Client: What surface does this minibinder cover?

Consultant: A mostly helical, hydrophobic patch with charged edges on the resolvase/invertase-type recombinase catalytic domain of Escherichia coli protein uvp1. The structures and binding effects we discuss are all predicted, not measured.

Client: The target sequence is: MIIGYARKSTHLQDVTHQVDELTKAGCEQIYHEQISRGGSKRAKNGAPELENCLKALREGDTLVVWALDRLGGSLSQVITLLDDLKKRGITFIAIKDRIDTSAPVIGEIYTHLMAIFSNFERNRNIERTRSGLAAARARG

The starting binder, 89 residues long, is: MTLSELIKKALLQTVEKEGLEGKEIISPEEGDAFSEEYERRHLKLLKENNVPAPEMVASFMALVVRMLFKKDGGSYRKVVNTLLKVFSQ

Computed backbone of the complex, before any changes:
């Protein structure tokens, strides 16, 4: 089954374009996030429709998004999700980014991504420790 | 050439072309321009070396570079040095 996922940005035109491209790609069902009209932080911070989409996916299915950044804002979030989909036997496609995890070279790309992530995580952990100490002192 | 060597070569060519050596911080526009030039150069090298799915590889790596520039607030030296270190083994 080919399942699409769309996530609204701050621009309504962007959502319409995503749905059109997902439909052209053959998505049989499209999940999309709703933006709360009351400006709730929970709606902006959560992705309940992505969770529903991931629960609906089965081995052999394909998940299609317009762009990779619709899955998460950080490299670590994206890598974690892509690794999970691979373990579940689910193909992932990002149309704008021209990503297709059925491609024969994908395993080598994942090796490079993990290496980059590991190097940036090491530096980030050092910075977080310093920042965490500063924040703790400021509080108290 | 290995994929790692092609990535490194494309990075070095892009560093030379963009003329940003010595900068600590670059603008978001400069980061986007770097990532686009990197994609073009990387794609050319991938095709010349018969790497499978060259458009996907080039796009994926360029997106990673773009995300790193945005995440670090445009810390050019940090991003470029880390990438070159990773692909130098």
């Amino acid at each position: 089954m080919i399942i699409g996922y769309a996530r609204k940005s701050t621009h309504l035109q962007d959502v319409t374009h995503q749905v059109d491209e997902l439909t052209k790609a053959g998505c049989e069902q499209i999940y999309h996030e709703q933006i709360s009209r009351g400006g709730s932080k929970r709606a902006k911070n959560g992705a309940p429709e992505l969770e529903n989409c991931l629960k609906a996916l089965r081995e052999g299915d394909t998940l299609v998004v317009w762009a990779l950044d619709r899955l998460g804002g950080s490299l670590s979030q994206v890598i974690t999700l892509l690794d999970d989909l691979k373990k579940r036997g689910i193909t992932f496609i990002a149309i704008k980014d021209r990503i297709d995890t059925s491609a024969p070279v994908i395993g080598e790309i994942y090796t490079h991504l993990m290496a980059i992530f590991s190097n940036f995580e090491r530096n980030r952990n050092i910075e977080r420790t310093r920042s965490g100490l500063a924040a703790a002192r400021a509080r108290g | 050439m290995t994929l790692s060597e092609l990535i490194k070569k494309a990075l070095l060519q892009t560093v030379e072309k963009e003329g940003l050596e010595g900068k600590e911080i670059i603008s978001p526009e400069e980061g986007d321009a770097f990532s686009e030039e990197y994609e073009r150069r990387h794609l050319k090298l991938l095709k010349e070396n018969n790497v499978p799915a060259p458009e996907m590889v080039a796009s994926f790596m360029a997106l990673v570079v773009r995300m790193l520039f945005k995440k670090d607030g445009g810390s050019y030296r940090k991003v470029v040095n880390t990438l070159l270190k990773v692909f130098s083994q």

What happens with L63->K in the binder's helix 3?

Consultant: L63 rests against the target's L68 and D97. The variant scores far below the start, our first baseline, and has no reliable bound model. Burying a charge beside a target leucine is probably costly.

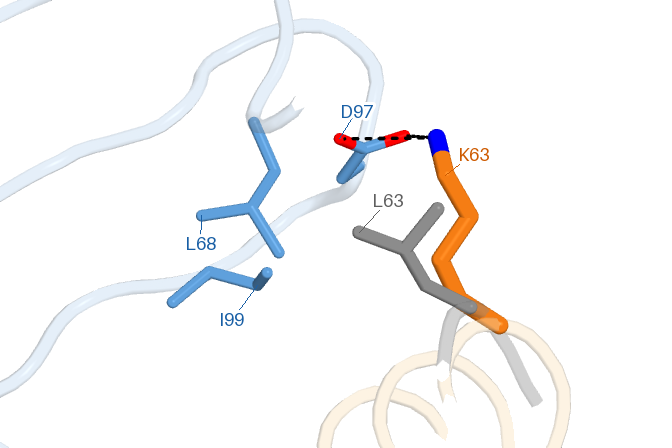
L63->K with target L68, D97 and I99, showing the old side chain in gray, the new in orange and target residues in blue. Throughout, dashed lines are the polar contacts of just the one model drawn; some don't hold up in repeat predictions, and the text doesn't count them.

Client: And F60->I, one turn away?

Consultant: F60 sits among target I99, I106, I109 and L113. The substitution is predicted to be harmful and leaves the binder's placement uncertain. Isoleucine is hydrophobic too, but may not fill the ring's space.

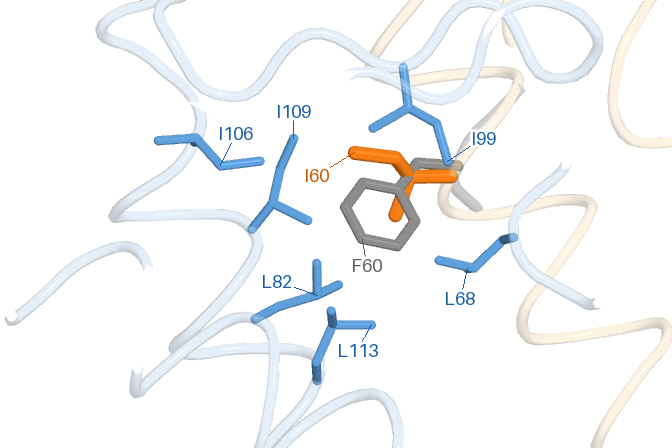
F60->I among target I99, I106, I109 and L113.

Client: What about M56->A?

Consultant: M56, early in helix 3, touches target I99, I106 and I109. The modelled interface deteriorates sharply, and no dependable pose emerges. Alanine is presumably too short to cover those isoleucines.

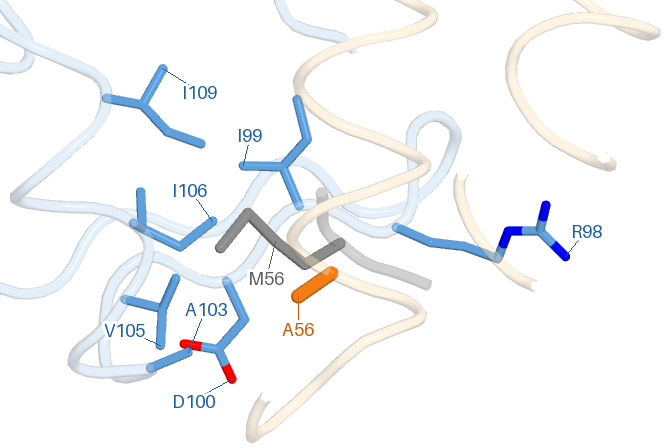
M56->A near target I99, I106 and I109.

Client: How does A53->I fare?

Consultant: A53, in the loop before helix 3, only grazes target A103 and V105. This variant scores below the baseline. Its contacts cannot be trusted, though the loop may lack room for a branched side chain.

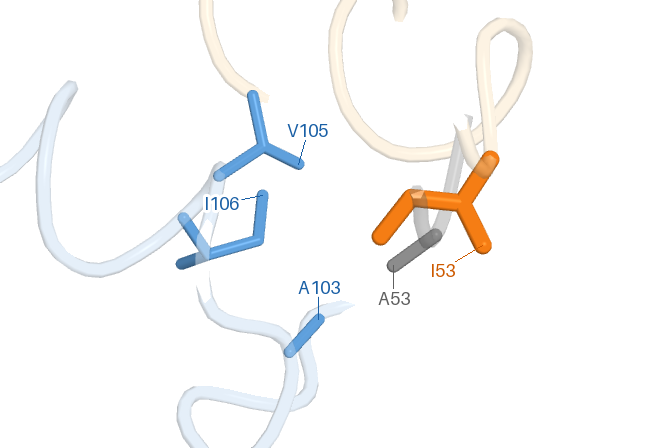
A53->I beside target A103, V105 and I106.

Client: And the binder's L68->M?

Consultant: That helix 3 leucine meets target L75, I116 and F120. The substitution is predicted to be harmless but brings no gain, so leucine stays. Methionine keeps the same partners, suggesting that either nonpolar chain fits.

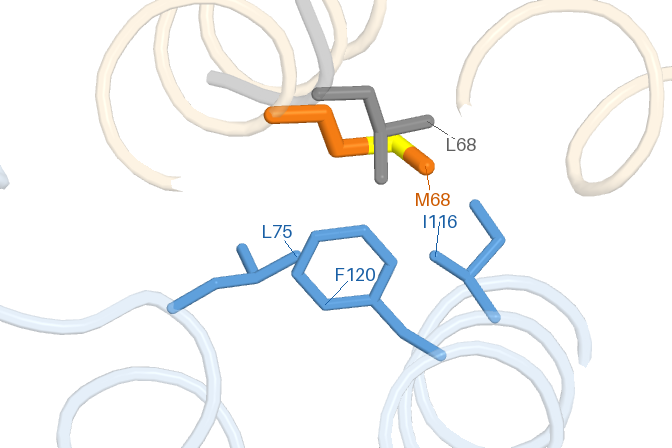
Binder L68->M against target L75, I116 and F120.

Client: What does E39->W/D72->Y do?

Consultant: E39 in helix 2 forms a salt bridge with target R98, while D72 in helix 3 brushes target F120. The pair scores far below the baseline, with no credible docking. The lost bridge or either bulky ring could be responsible.

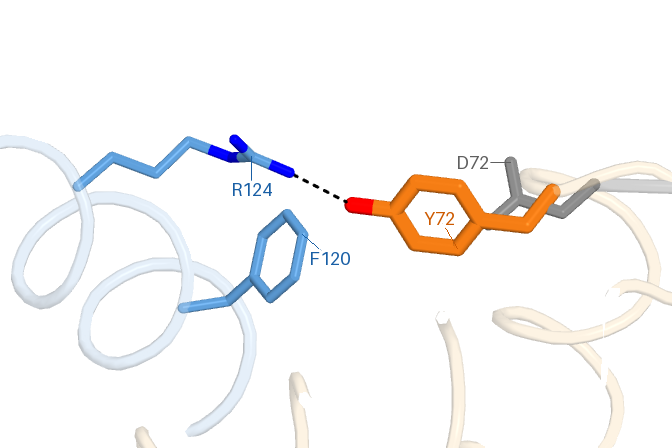
D72->Y near target F120 and R124, with the old binder overlaid on the new pose.

Client: And T82->V/K85->L in helix 4?

Consultant: T82 leans on target F120, and K85 just reaches target N119. The variant scores level with the baseline and is not kept. V82 still meets F120, while L85 makes only glancing contacts, so the added hydrophobic surface probably buries little.

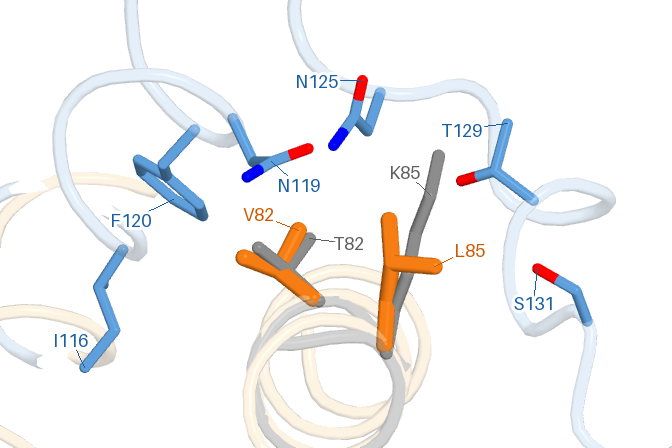
T82->V/K85->L near target N119, F120 and N125, with the old binder overlaid on the new pose.

Client: What about V64->T?

Consultant: V64, in helix 3, contacts target L75 and L113. The modelled interface holds steady, and valine remains. Threonine touches both leucines too, perhaps because its shape resembles valine's despite the hydroxyl.

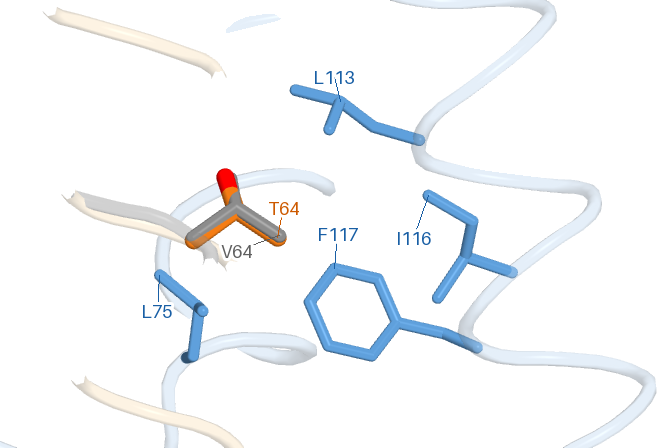
V64->T beside target L75, L113 and I116.

Client: How about E55->A/V57->L/L83->Y/F87->L?

Consultant: In helix 3, E55 skims target R98 and V57 meets V105 and I109. In helix 4, L83 and F87 cover target I116, with F87 also on H112. The combination is predicted to be very harmful and yields no reliable complex. Reshaping several hydrophobic contacts may spoil the fit, but no single substitution can be blamed.

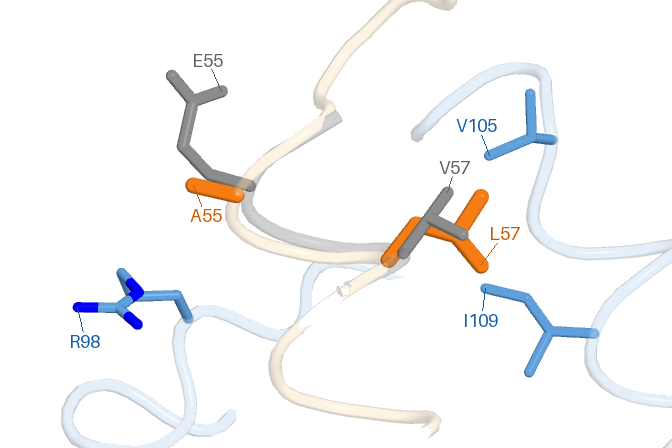
E55->A/V57->L with target R98, V105 and I109.

Client: And T82->G?

Consultant: This removes the side chain lying on target F120. The variant scores above the baseline and replaces it. G82 has only faint contact with target N119 and F120, so the contacts do not explain the gain.

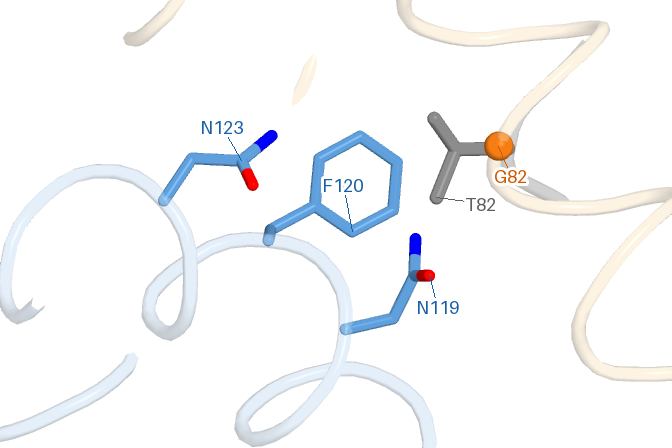
T82->G near target N119, F120 and N123.

Client: With that glycine in place, what does D72->S do?

Consultant: D72 still lies at the fringe of target F120. The modelled interface deteriorates greatly, so aspartate stays. There is no trustworthy pose, and so light an original contact offers no clear reason.

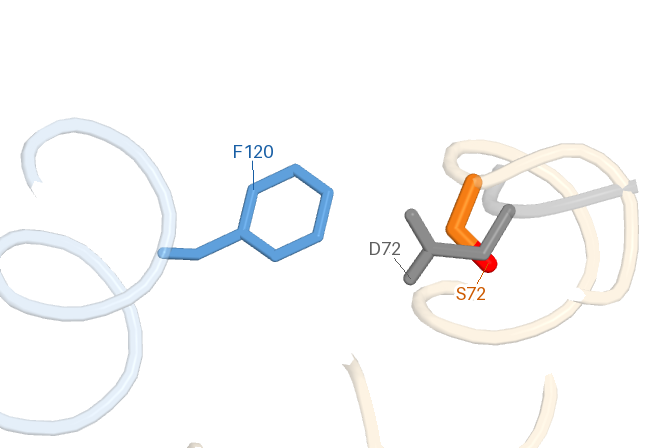
D72->S beside target F120.

Client: What about S4->K/G82->T?

Consultant: S4 in helix 1 lightly touches target E108 and H112, as G82 does N119 and F120. The pair scores below the baseline and is dropped. K4 lies against H112, and T82 meets N119 and F120 while hydrogen bonding to target N123, but binder L3 and I7 lose H112. That loss, or giving up the glycine, may outweigh the added contacts.

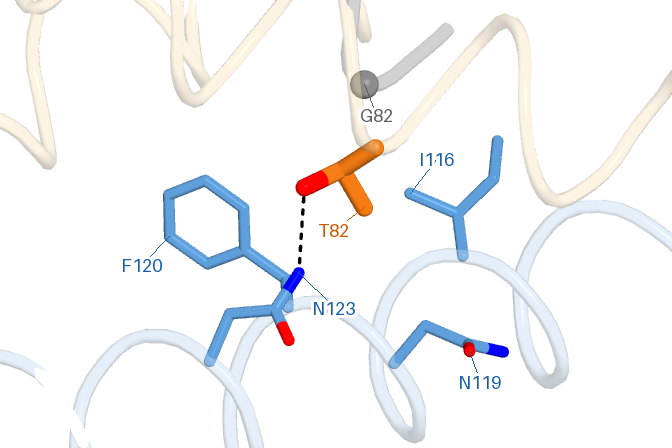
G82->T with target N119, F120 and N123.

Client: And S4->K/K71->E/D72->S/G82->T?

Consultant: S4, D72 and G82 start from the same light contacts, and K71 in helix 3 hardly reaches target E121. The modelled interface improves, and all four substitutions enter the baseline. E71 nestles against target S74, L75 and F120, hydrogen bonds to the L75 backbone and forms a salt bridge with R124. S72 rests on F120, while K4 and T82 sit as in the previous variant.

Since the other substitutions score below the baseline in their earlier variants, K71->E is the likeliest contributor: a carboxylate suits a nearby arginine better than lysine does. It never appears alone, however, and may depend on its companions, such as the removal of the adjacent negative charge at 72.

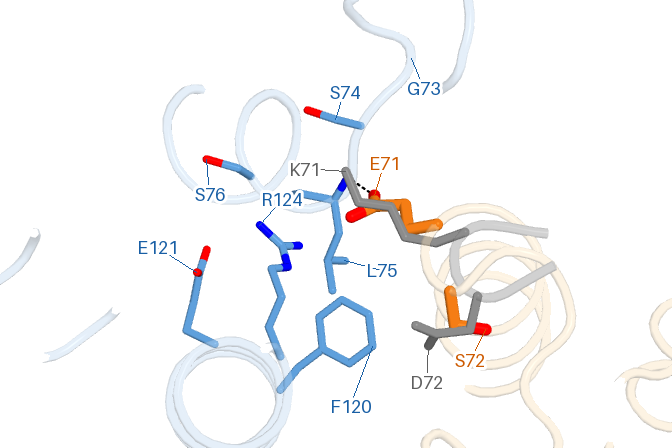
K71->E/D72->S with target S74, L75, F120 and R124.

Client: From there, what does I7->E/K78->M do?

Consultant: In this baseline, I7 in helix 1 grazes target H112, and K78 in helix 4 lies along target F120 and N123. The pair is predicted to be helpful and is carried forward. E7 hydrogen bonds to H112, and M78 spreads across target F120, N123, R124 and E127. Binder K85 also gains a hydrogen bond to target N119, while F87 loses H112. A polar partner for the histidine, an uncharged chain beside the arginine, or both could explain the gain.

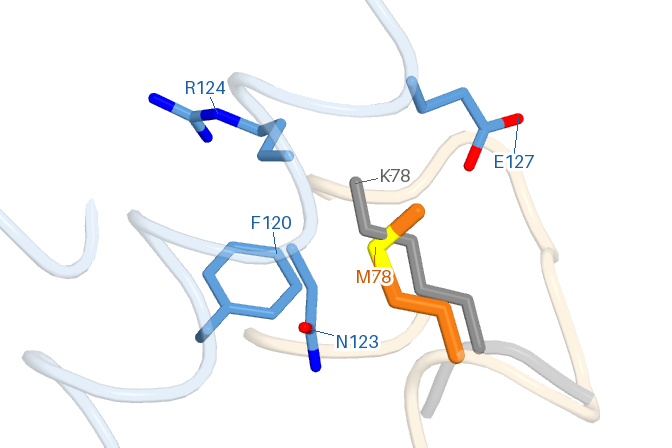
K78->M along target F120, N123, R124 and E127.

Client: How does F60->I fare in this setting?

Consultant: Here F60 contacts the target's L82, I99, I106, I109 and L113. The variant scores below the baseline, so phenylalanine stays. I60 keeps I99, I109 and L113 but misses L82 and I106, supporting the idea that this pocket needs the ring's reach.

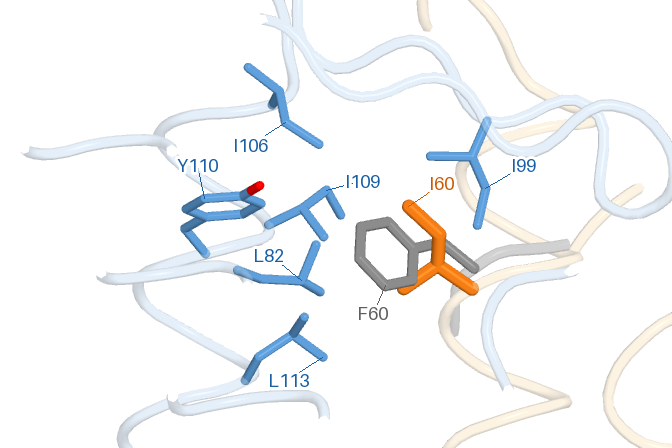
F60->I among target L82, I99, I106, I109 and L113.

Client: Which design is best overall?

Consultant: The one carrying S4->K/I7->E/K71->E/D72->S/K78->M, with position 82 back at threonine. It scores far above the start, and its interface is predicted with confidence.

Its sequence is: MTLKELEKKALLQTVEKEGLEGKEIISPEEGDAFSEEYERRHLKLLKENNVPAPEMVASFMALVVRMLFKESGGSYRMVVNTLLKVFSQ

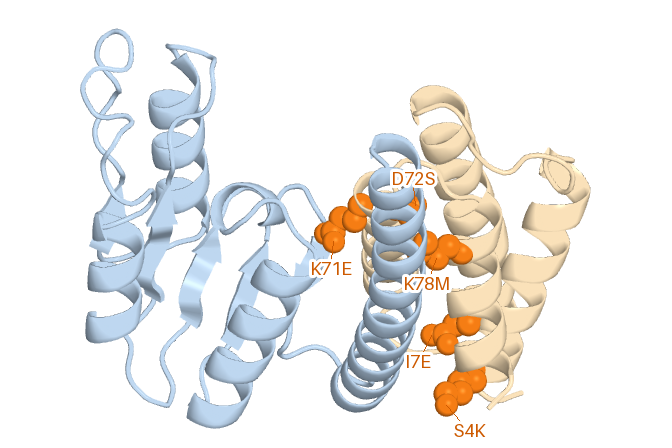
The final complex, with the target pale blue, the binder pale orange and side chains that differ from the start as orange spheres.

Client: So what does this target want from a binder?

Consultant: The predictions favor a hydrophobic face on helix 3: a long side chain at 56 by target I99, phenylalanine at 60 in the aliphatic pocket, and leucine at 63 against target L68. Binder positions 64 and 68 tolerate similarly sized replacements. On helix 4, nonpolar L83, V86 and F87 cover target I116, though none is varied alone.

Around that core, they favor glutamate at 71 facing target R124 and the L75 backbone, glutamate at 7 facing H112, and methionine at 78 along F120, each supported only in combination. They argue against lysine at 63, trimming 56 or 60, isoleucine at 53, and serine at 72 on its own. The aromatic pair at 39 and 72 is also disfavored, as is the joint change at 55, 57, 83 and 87.